# Substitutions in a minibinder against an Acinetobacter HTH domain protein

The target was an HTH araC/xylS-type domain-containing protein from Acinetobacter.

Target sequence: MDFIELRLDYLHQHPADQSSLQQLAERVNLTERTLARYSQKELGMSLHEWRQRLKVMQAMSLLNAAHSVESIAFDLGYANASAFINMFKRWMGSTPDQFRKRYTVNE

Starting binder: MDLEEYLEKLVKYPPSSDPKELIKLFRKILKEVLRYKKERGYEVKDILKEILENVPEDNPQVRFILKEFIKIVSQ

Modelled complex:
């Protein structure tokens, strides 16, 4: 329980972090298997799946706050805007620009 | 507080907010959703679907969270 909360707080504060599950487990003196088990128990998903959802949620907030797509991609640890756009479209069914137009169109 | 109270709080969460508190709420509710699924089975899915129908289209963050909860309990 405490290990998962520690990892969740870290990932929230460091969205660009690209640490592998192995590297995250080592930081808290756990095996990769044990950390994966805790992730499934506490989140109902892998830590990788949780990290993707965090990025989607953070992206939506940043898009609402008028940040550029390039800036958002960088802040979330994507190599370029295209990688971020592909991820966002896969999750949300629309591009970041389409999302922003629908959400903030009258401003 | 019970699941329905938490979901009511989630539905009212403002769309333009900093995501920090929303992510915290997501984690808290997810824990309750998983507990309810374990205790009551598939009833949770129907509750989540009904709540989602009441969330405005202009609140995509909350709609995203509810859709993910439905996916998780459907596995």
């Amino acid at each position: 329980m405490d290990f998962i909360e520690l990892r969740l707080d870290y990932l929230h504060q460091h969205p660009a972090d690209q640490s592998s599950l192995q590297q995250l487990a080592e930081r808290v003196n756990l095996t990769e298997r044990t950390l994966a088990r805790y992730s499934q128990k506490e989140l109902g998903m892998s830590l990788h799946e949780w990290r993707q959802r965090l990025k989607v949620m953070q992206a939506m907030s940043l898009l609402n706050a008028a940040h550029s797509v390039e800036s958002i991609a960088f802040d979330l640890g994507y190599a370029n805007a295209s990688a971020f756009i592909n991820m966002f479209k896969r999750w949300m069914g629309s591009t970041p620009d389409q999302f922003r137009k629908r959400y903030t169109v009258n401003e | 507080m019970d699941l329905e109270e938490y979901l009511e709080k989630l539905v009212k969460y403002p769309p333009s907010s900093d995501p920090k508190e929303l992510i915290k709420l997501f984690r808290k509710i997810l824990k309750e959703v998983l507990r309810y699924k374990k205790e009551r089975g598939y009833e949770v899915k129907d509750i989540l679907k009904e709540i989602l129908e009441n969330v405005p289209e202009d609140n995509p963050q909350v709609r995203f969270i509810l859709k993910e909860f439905i996916k998780i309990v459907s596995q």

Every structure and binding effect described here was computed rather than measured.

## Arg27Val and Phe64Gln

With these two binder substitutions, computed binding went down sharply, and no reliable pose emerged. Arg27 had formed salt bridges with target Glu5 and Asp9, while Phe64 had nestled among target Arg53, Val56, Met57, Met60, Trp91 and Met92. Valine lacks the charge and glutamine the greasy ring, so either loss could have been responsible.

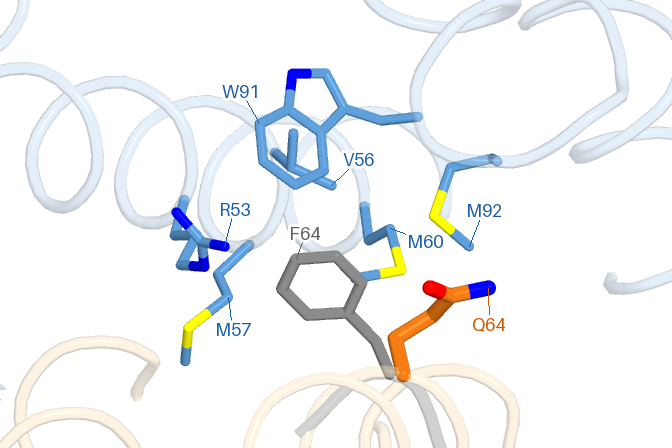
Phe64Gln overlaid on the earlier pose near target Met57 and Trp91, with the old side chain gray, the new one orange and target residues blue. Throughout, dashed lines are the polar contacts of just the one model drawn; some don't hold up in repeat predictions, and the text doesn't count them.

## Ser16Gly and Pro19Ala

The modelled interface improved, making this mutant the best design so far. Loop residue Ser16 had only grazed target Asn64, whereas Gly16 made a backbone hydrogen bond to it. In helix 2, Pro19 had rested against target Ser61. Ala19 hydrogen-bonded to that serine through its backbone and contacted target Gln58. Glycine's flexibility and alanine's free amide hydrogen, which proline lacks, may both have helped.

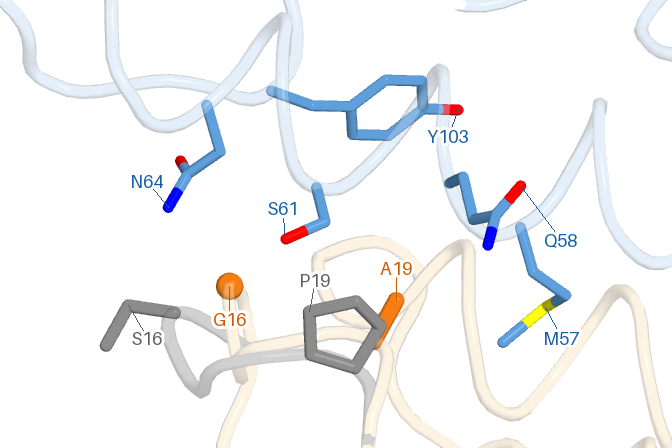
Ser16Gly and Pro19Ala near target Gln58, Ser61 and Asn64.

## Leu34Val and Glu50Arg

This mutant ranked about the same and was not kept. Leu34, in helix 2, had leaned on target Leu43 and Gly44, which the shorter valine only brushed. Position 50 made no lasting target contact with either charge.

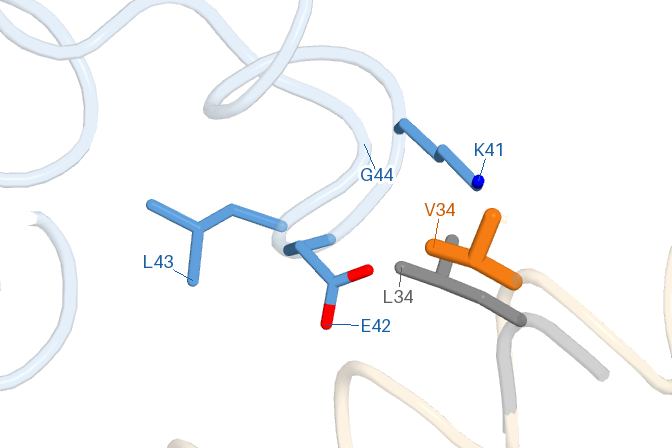
Leu34Val beside target Leu43 and Gly44.

## Leu34Thr and Ile72Thr

Predicted affinity was much lower. Thr34 kept target Gly44 but lost Leu43, and position 72, in helix 4, skimmed target Met45 both before and after. Since valine had also loosened the contact at 34, these small changes did not readily explain the drop.

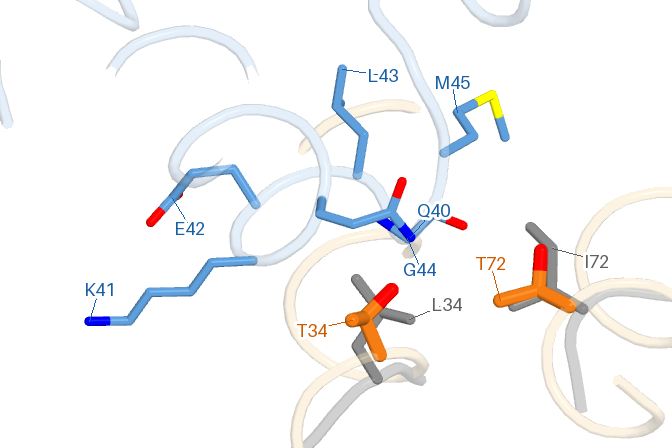
Leu34Thr and Ile72Thr near target Leu43, Gly44 and Met45.

## Lys20Asp and Lys31Arg

Computed binding went up, and both helix 2 substitutions joined the best design so far. Lys20 had simply lain against target His12, while Asp20 added a hydrogen bond, for which a carboxylate is a good acceptor. Arg31 preserved the lysine's salt bridges with target Glu5 and Glu42. The new bond was a plausible cause, though neither substitution was tested alone.

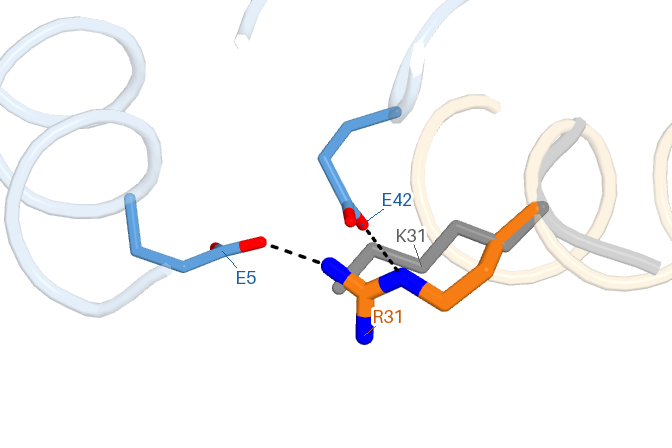
Lys31Arg with target Glu5 and Glu42.

## Leu34Gln and Ile72Val

The modelled interface held steady, so neither substitution was adopted. Gln34 still met target Leu43, and its amide hydrogen-bonded to the backbone of target Gln40 and Lys41, perhaps compensating for the lost leucine. Val72, like the isoleucine, touched the target only lightly.

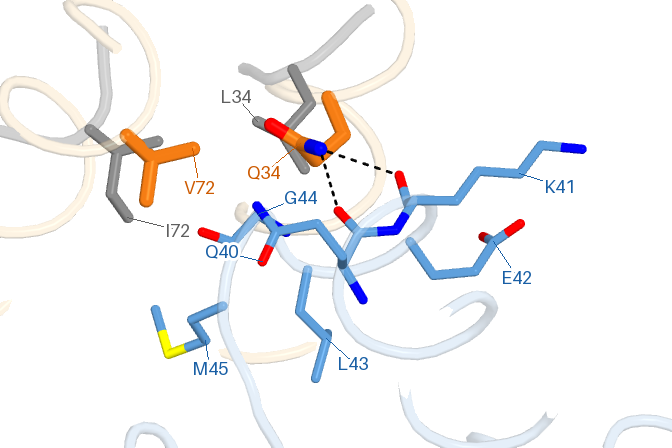
Leu34Gln and Ile72Val along target Gln40 through Met45.

## Leu34Gln and Gln61Thr

This pairing ranked far worse. Gln34 contacted target Glu42 and Leu43, this time without hydrogen bonds, and Thr61 in helix 4 sat against target Met60 as glutamine had. Elsewhere, binder Leu22 lost target Met57 while binder Phe26 gained it. The contacts offered no clear explanation.

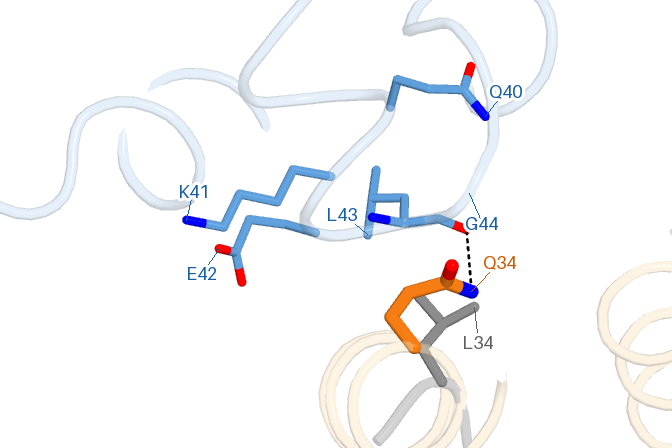
Leu34Gln near target Glu42 and Leu43.

## Leu22Ala and Leu34Gln

Here computed binding went down steeply. The pose shifted, and Ala22 in helix 2 no longer reached target Met57 as leucine had. Gln34 hydrogen-bonded to the backbone of target Leu43. Because that glutamine had been tolerated once, suspicion fell on the alanine, whose small size may have unsettled the helix.

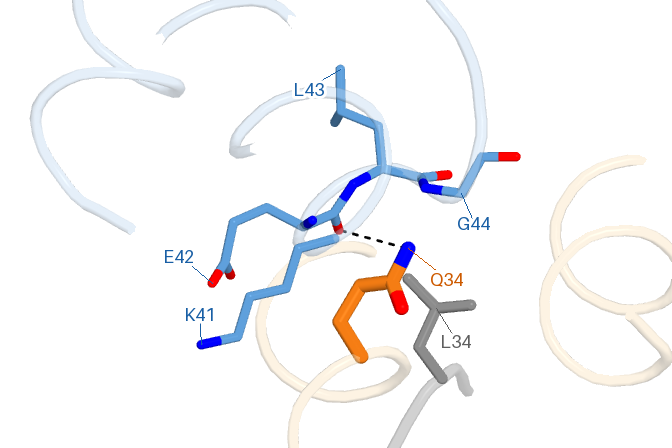
Leu34Gln against target Lys41 through Gly44.

## Leu30Asp and Leu34Val

The modelled interface deteriorated badly, leaving no dependable pose. Both leucines had contacted target Leu43. Val34 had been tolerated earlier, so the likelier cause was Asp30, which put a charge where a nonpolar side chain had met a nonpolar partner.

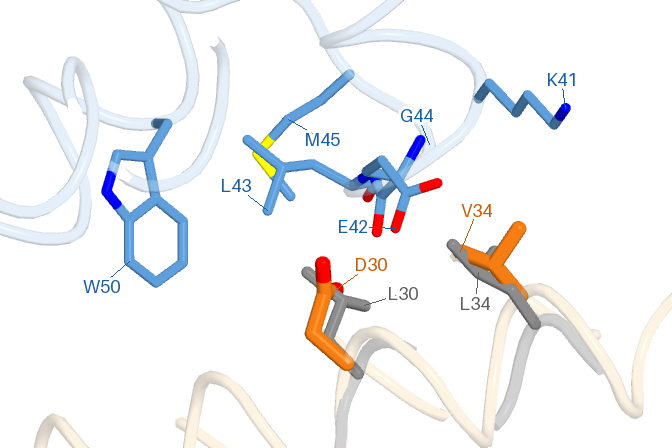
Leu30Asp and Leu34Val overlaid on the earlier pose near target Leu43 and Trp50.

## Val33Ile and Leu34Gln

Predicted affinity was essentially unchanged, and the mutant was set aside. Position 33 had no persistent target contact with either side chain. Gln34 again contacted target Glu42 and Leu43 and hydrogen-bonded to the backbone, suggesting that this spot could accept a polar residue.

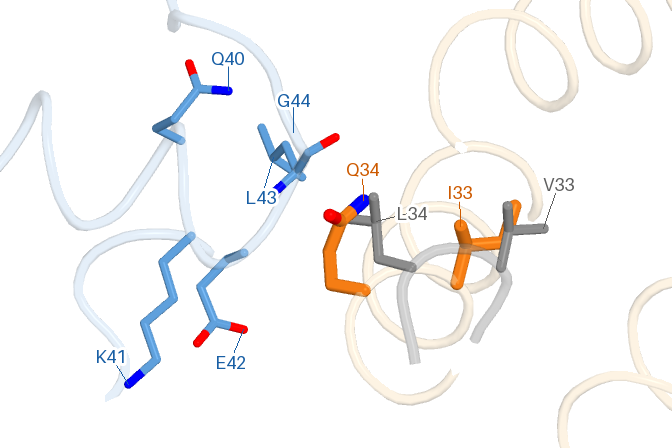
Val33Ile and Leu34Gln near target Glu42 and Leu43.

## Arg27Gln and Glu68Arg

This mutant ranked much worse and could not be placed with confidence. Neutral glutamine could not replace Arg27's salt bridges with target Glu5 and Asp9. In helix 4, Glu68 had paired with target Arg53, which an arginine would be expected to repel. Either change could have sufficed.

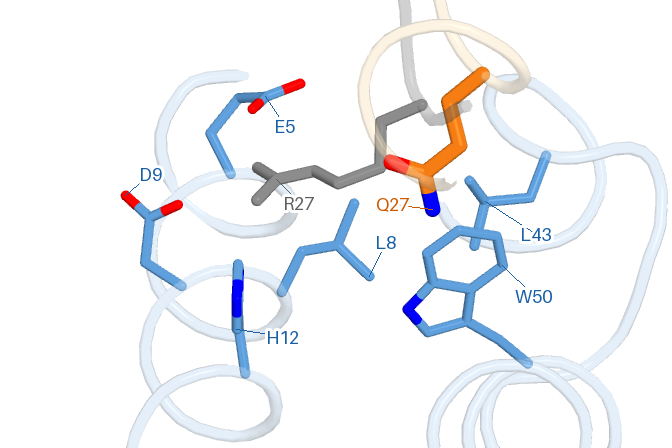
Arg27Gln overlaid on the earlier pose near target Glu5, Asp9 and Trp50.

## Asp18Glu and Asp58Glu

These conservative loop substitutions left predicted affinity far lower. Glu18 lost the aspartate's faint contact with target Ser61, and position 58 still only brushed target Tyr103. Binder Glu57 gained a salt bridge with target Arg102, but binder Arg31 lost its bridge to target Glu42. The longer side chains may have disturbed the loops, though the local contacts explained little.

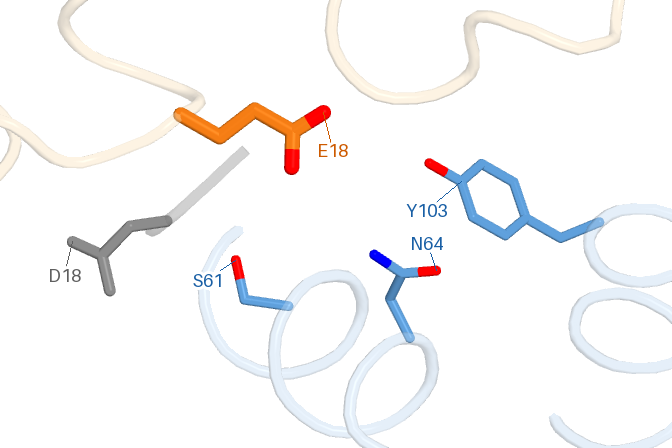
Asp18Glu near target Ser61, Asn64 and Tyr103.

## Arg31Phe and Glu57Phe

Computed binding went down heavily, with no trustworthy pose. Phenylalanine could not reproduce Arg31's salt bridges with target Glu5 and Glu42, while Glu57, in a loop, had hardly reached target Tyr103. Losing the positive charge at 31 seemed the likelier cause.

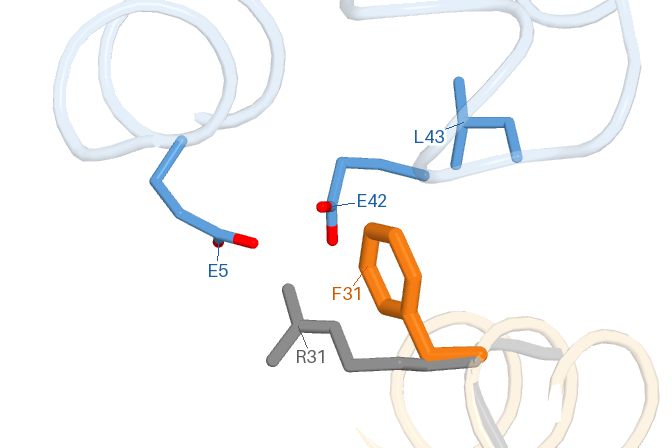
Arg31Phe overlaid on the earlier pose near target Glu5 and Glu42.

## Leu30Thr and Glu68Arg

The modelled interface deteriorated severely, and the pose was again uncertain. Threonine offered less nonpolar surface than Leu30 had presented to target Leu43, and Arg68 reversed the charge that had paired with target Arg53. Their effects could not be separated.

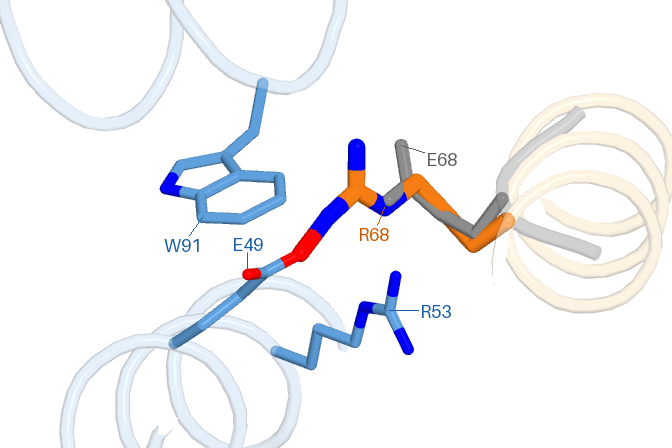
Glu68Arg near target Glu49, Arg53 and Trp91.

## Gln61Thr and Phe69Ser

This mutant ranked better and became the best design so far. Thr61 kept the contact with target Met60, and position 69, also in helix 4, had no steady target partner before or after. Elsewhere, binder Phe26, Leu30 and Ile72 gained target Met57, Trp50 and Gly44, respectively, while binder Leu22 lost Met57. The helices may have settled differently. Thr61 had fared poorly alongside Gln34, so it could not be credited alone.

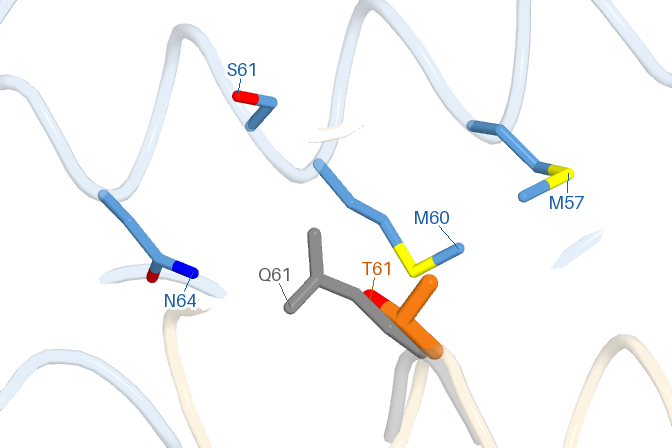
Gln61Thr near target Met57, Met60 and Ser61.

## Ser17Gln and Glu68Phe

Predicted affinity was markedly lower. The binder took a different pose, with loop residue 17 grazing target Arg102, Tyr103 and Thr104 instead of Ser61. Phe68 lay against target Met45, Trp50 and Arg53, but could not form the glutamate's salt bridge with Arg53, which may have helped fix the orientation.

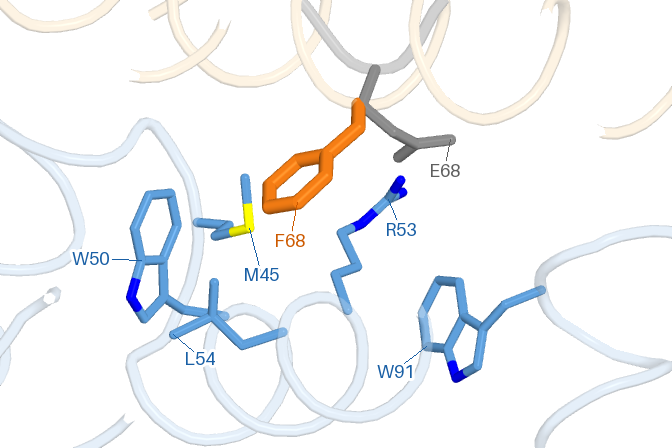
Glu68Phe among target Met45, Trp50 and Arg53.

## Phe26Ser and Phe64Leu

Computed binding went down a long way, and no convincing pose remained. Phe26 in helix 2 had covered target Trp50 and Met57, and Phe64 in helix 4 had occupied the patch around target Met60 and Trp91. Serine is small and polar, and leucine lacks a broad flat face, so both probably weakened the packing.

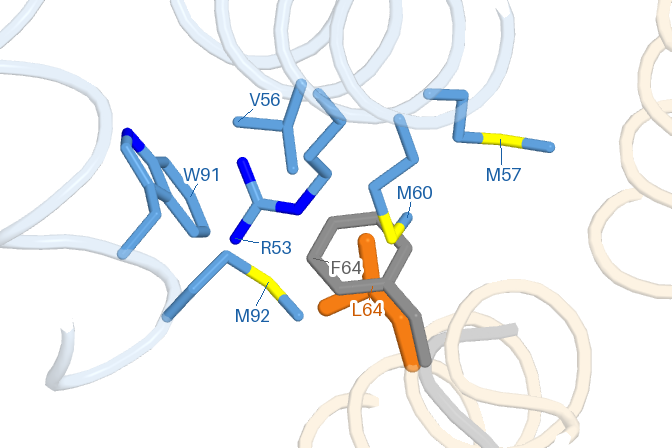
Phe64Leu overlaid on the earlier pose near target Met57, Met60 and Trp91.

## The final design

The overall best carried Ser16Gly, Pro19Ala, Lys20Asp, Lys31Arg, Gln61Thr and Phe69Ser. It ranked far better than the starting binder, with a confidently predicted interface.

Final sequence: MDLEEYLEKLVKYPPGSDADELIKLFRKILREVLRYKKERGYEVKDILKEILENVPEDNPTVRFILKESIKIVSQ

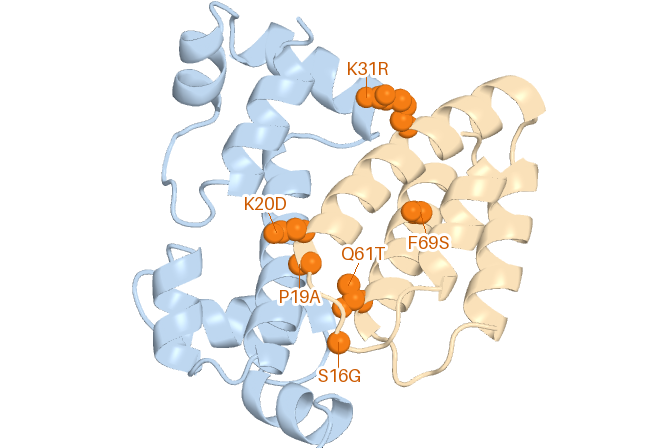
The final complex, with the target pale blue, the binder pale orange and side chains that differ from the start as orange spheres.

## What this target wants from a binder

The predictions favored a nonpolar core supplied by helices 2 and 4. Binder Phe64 covered target Val56, Met57, Met60, Trp91 and Met92, while binder Ile23, Phe26 and Ile65 converged on Met57. Binder Leu30 met target Leu43 and Trp50, and binder Pro60 met target Phe99 and Tyr103.

Around that core, they favored complementary polar groups: Arg27 for target Glu5 and Asp9, a positive residue at 31 for target Glu5 and Glu42, Glu68 for target Arg53, and a hydrogen-bond acceptor at 20 for target His12. Binder position 34 accepted valine or glutamine in some combinations, without gain.

Because substitutions always came in pairs, these assignments remained inferences. The predictions nevertheless argued against shrinking Phe26, Leu30 or Phe64 or making them polar, against removing or reversing the charges at 27, 31 and 68, and against assuming that conservative loop substitutions are harmless.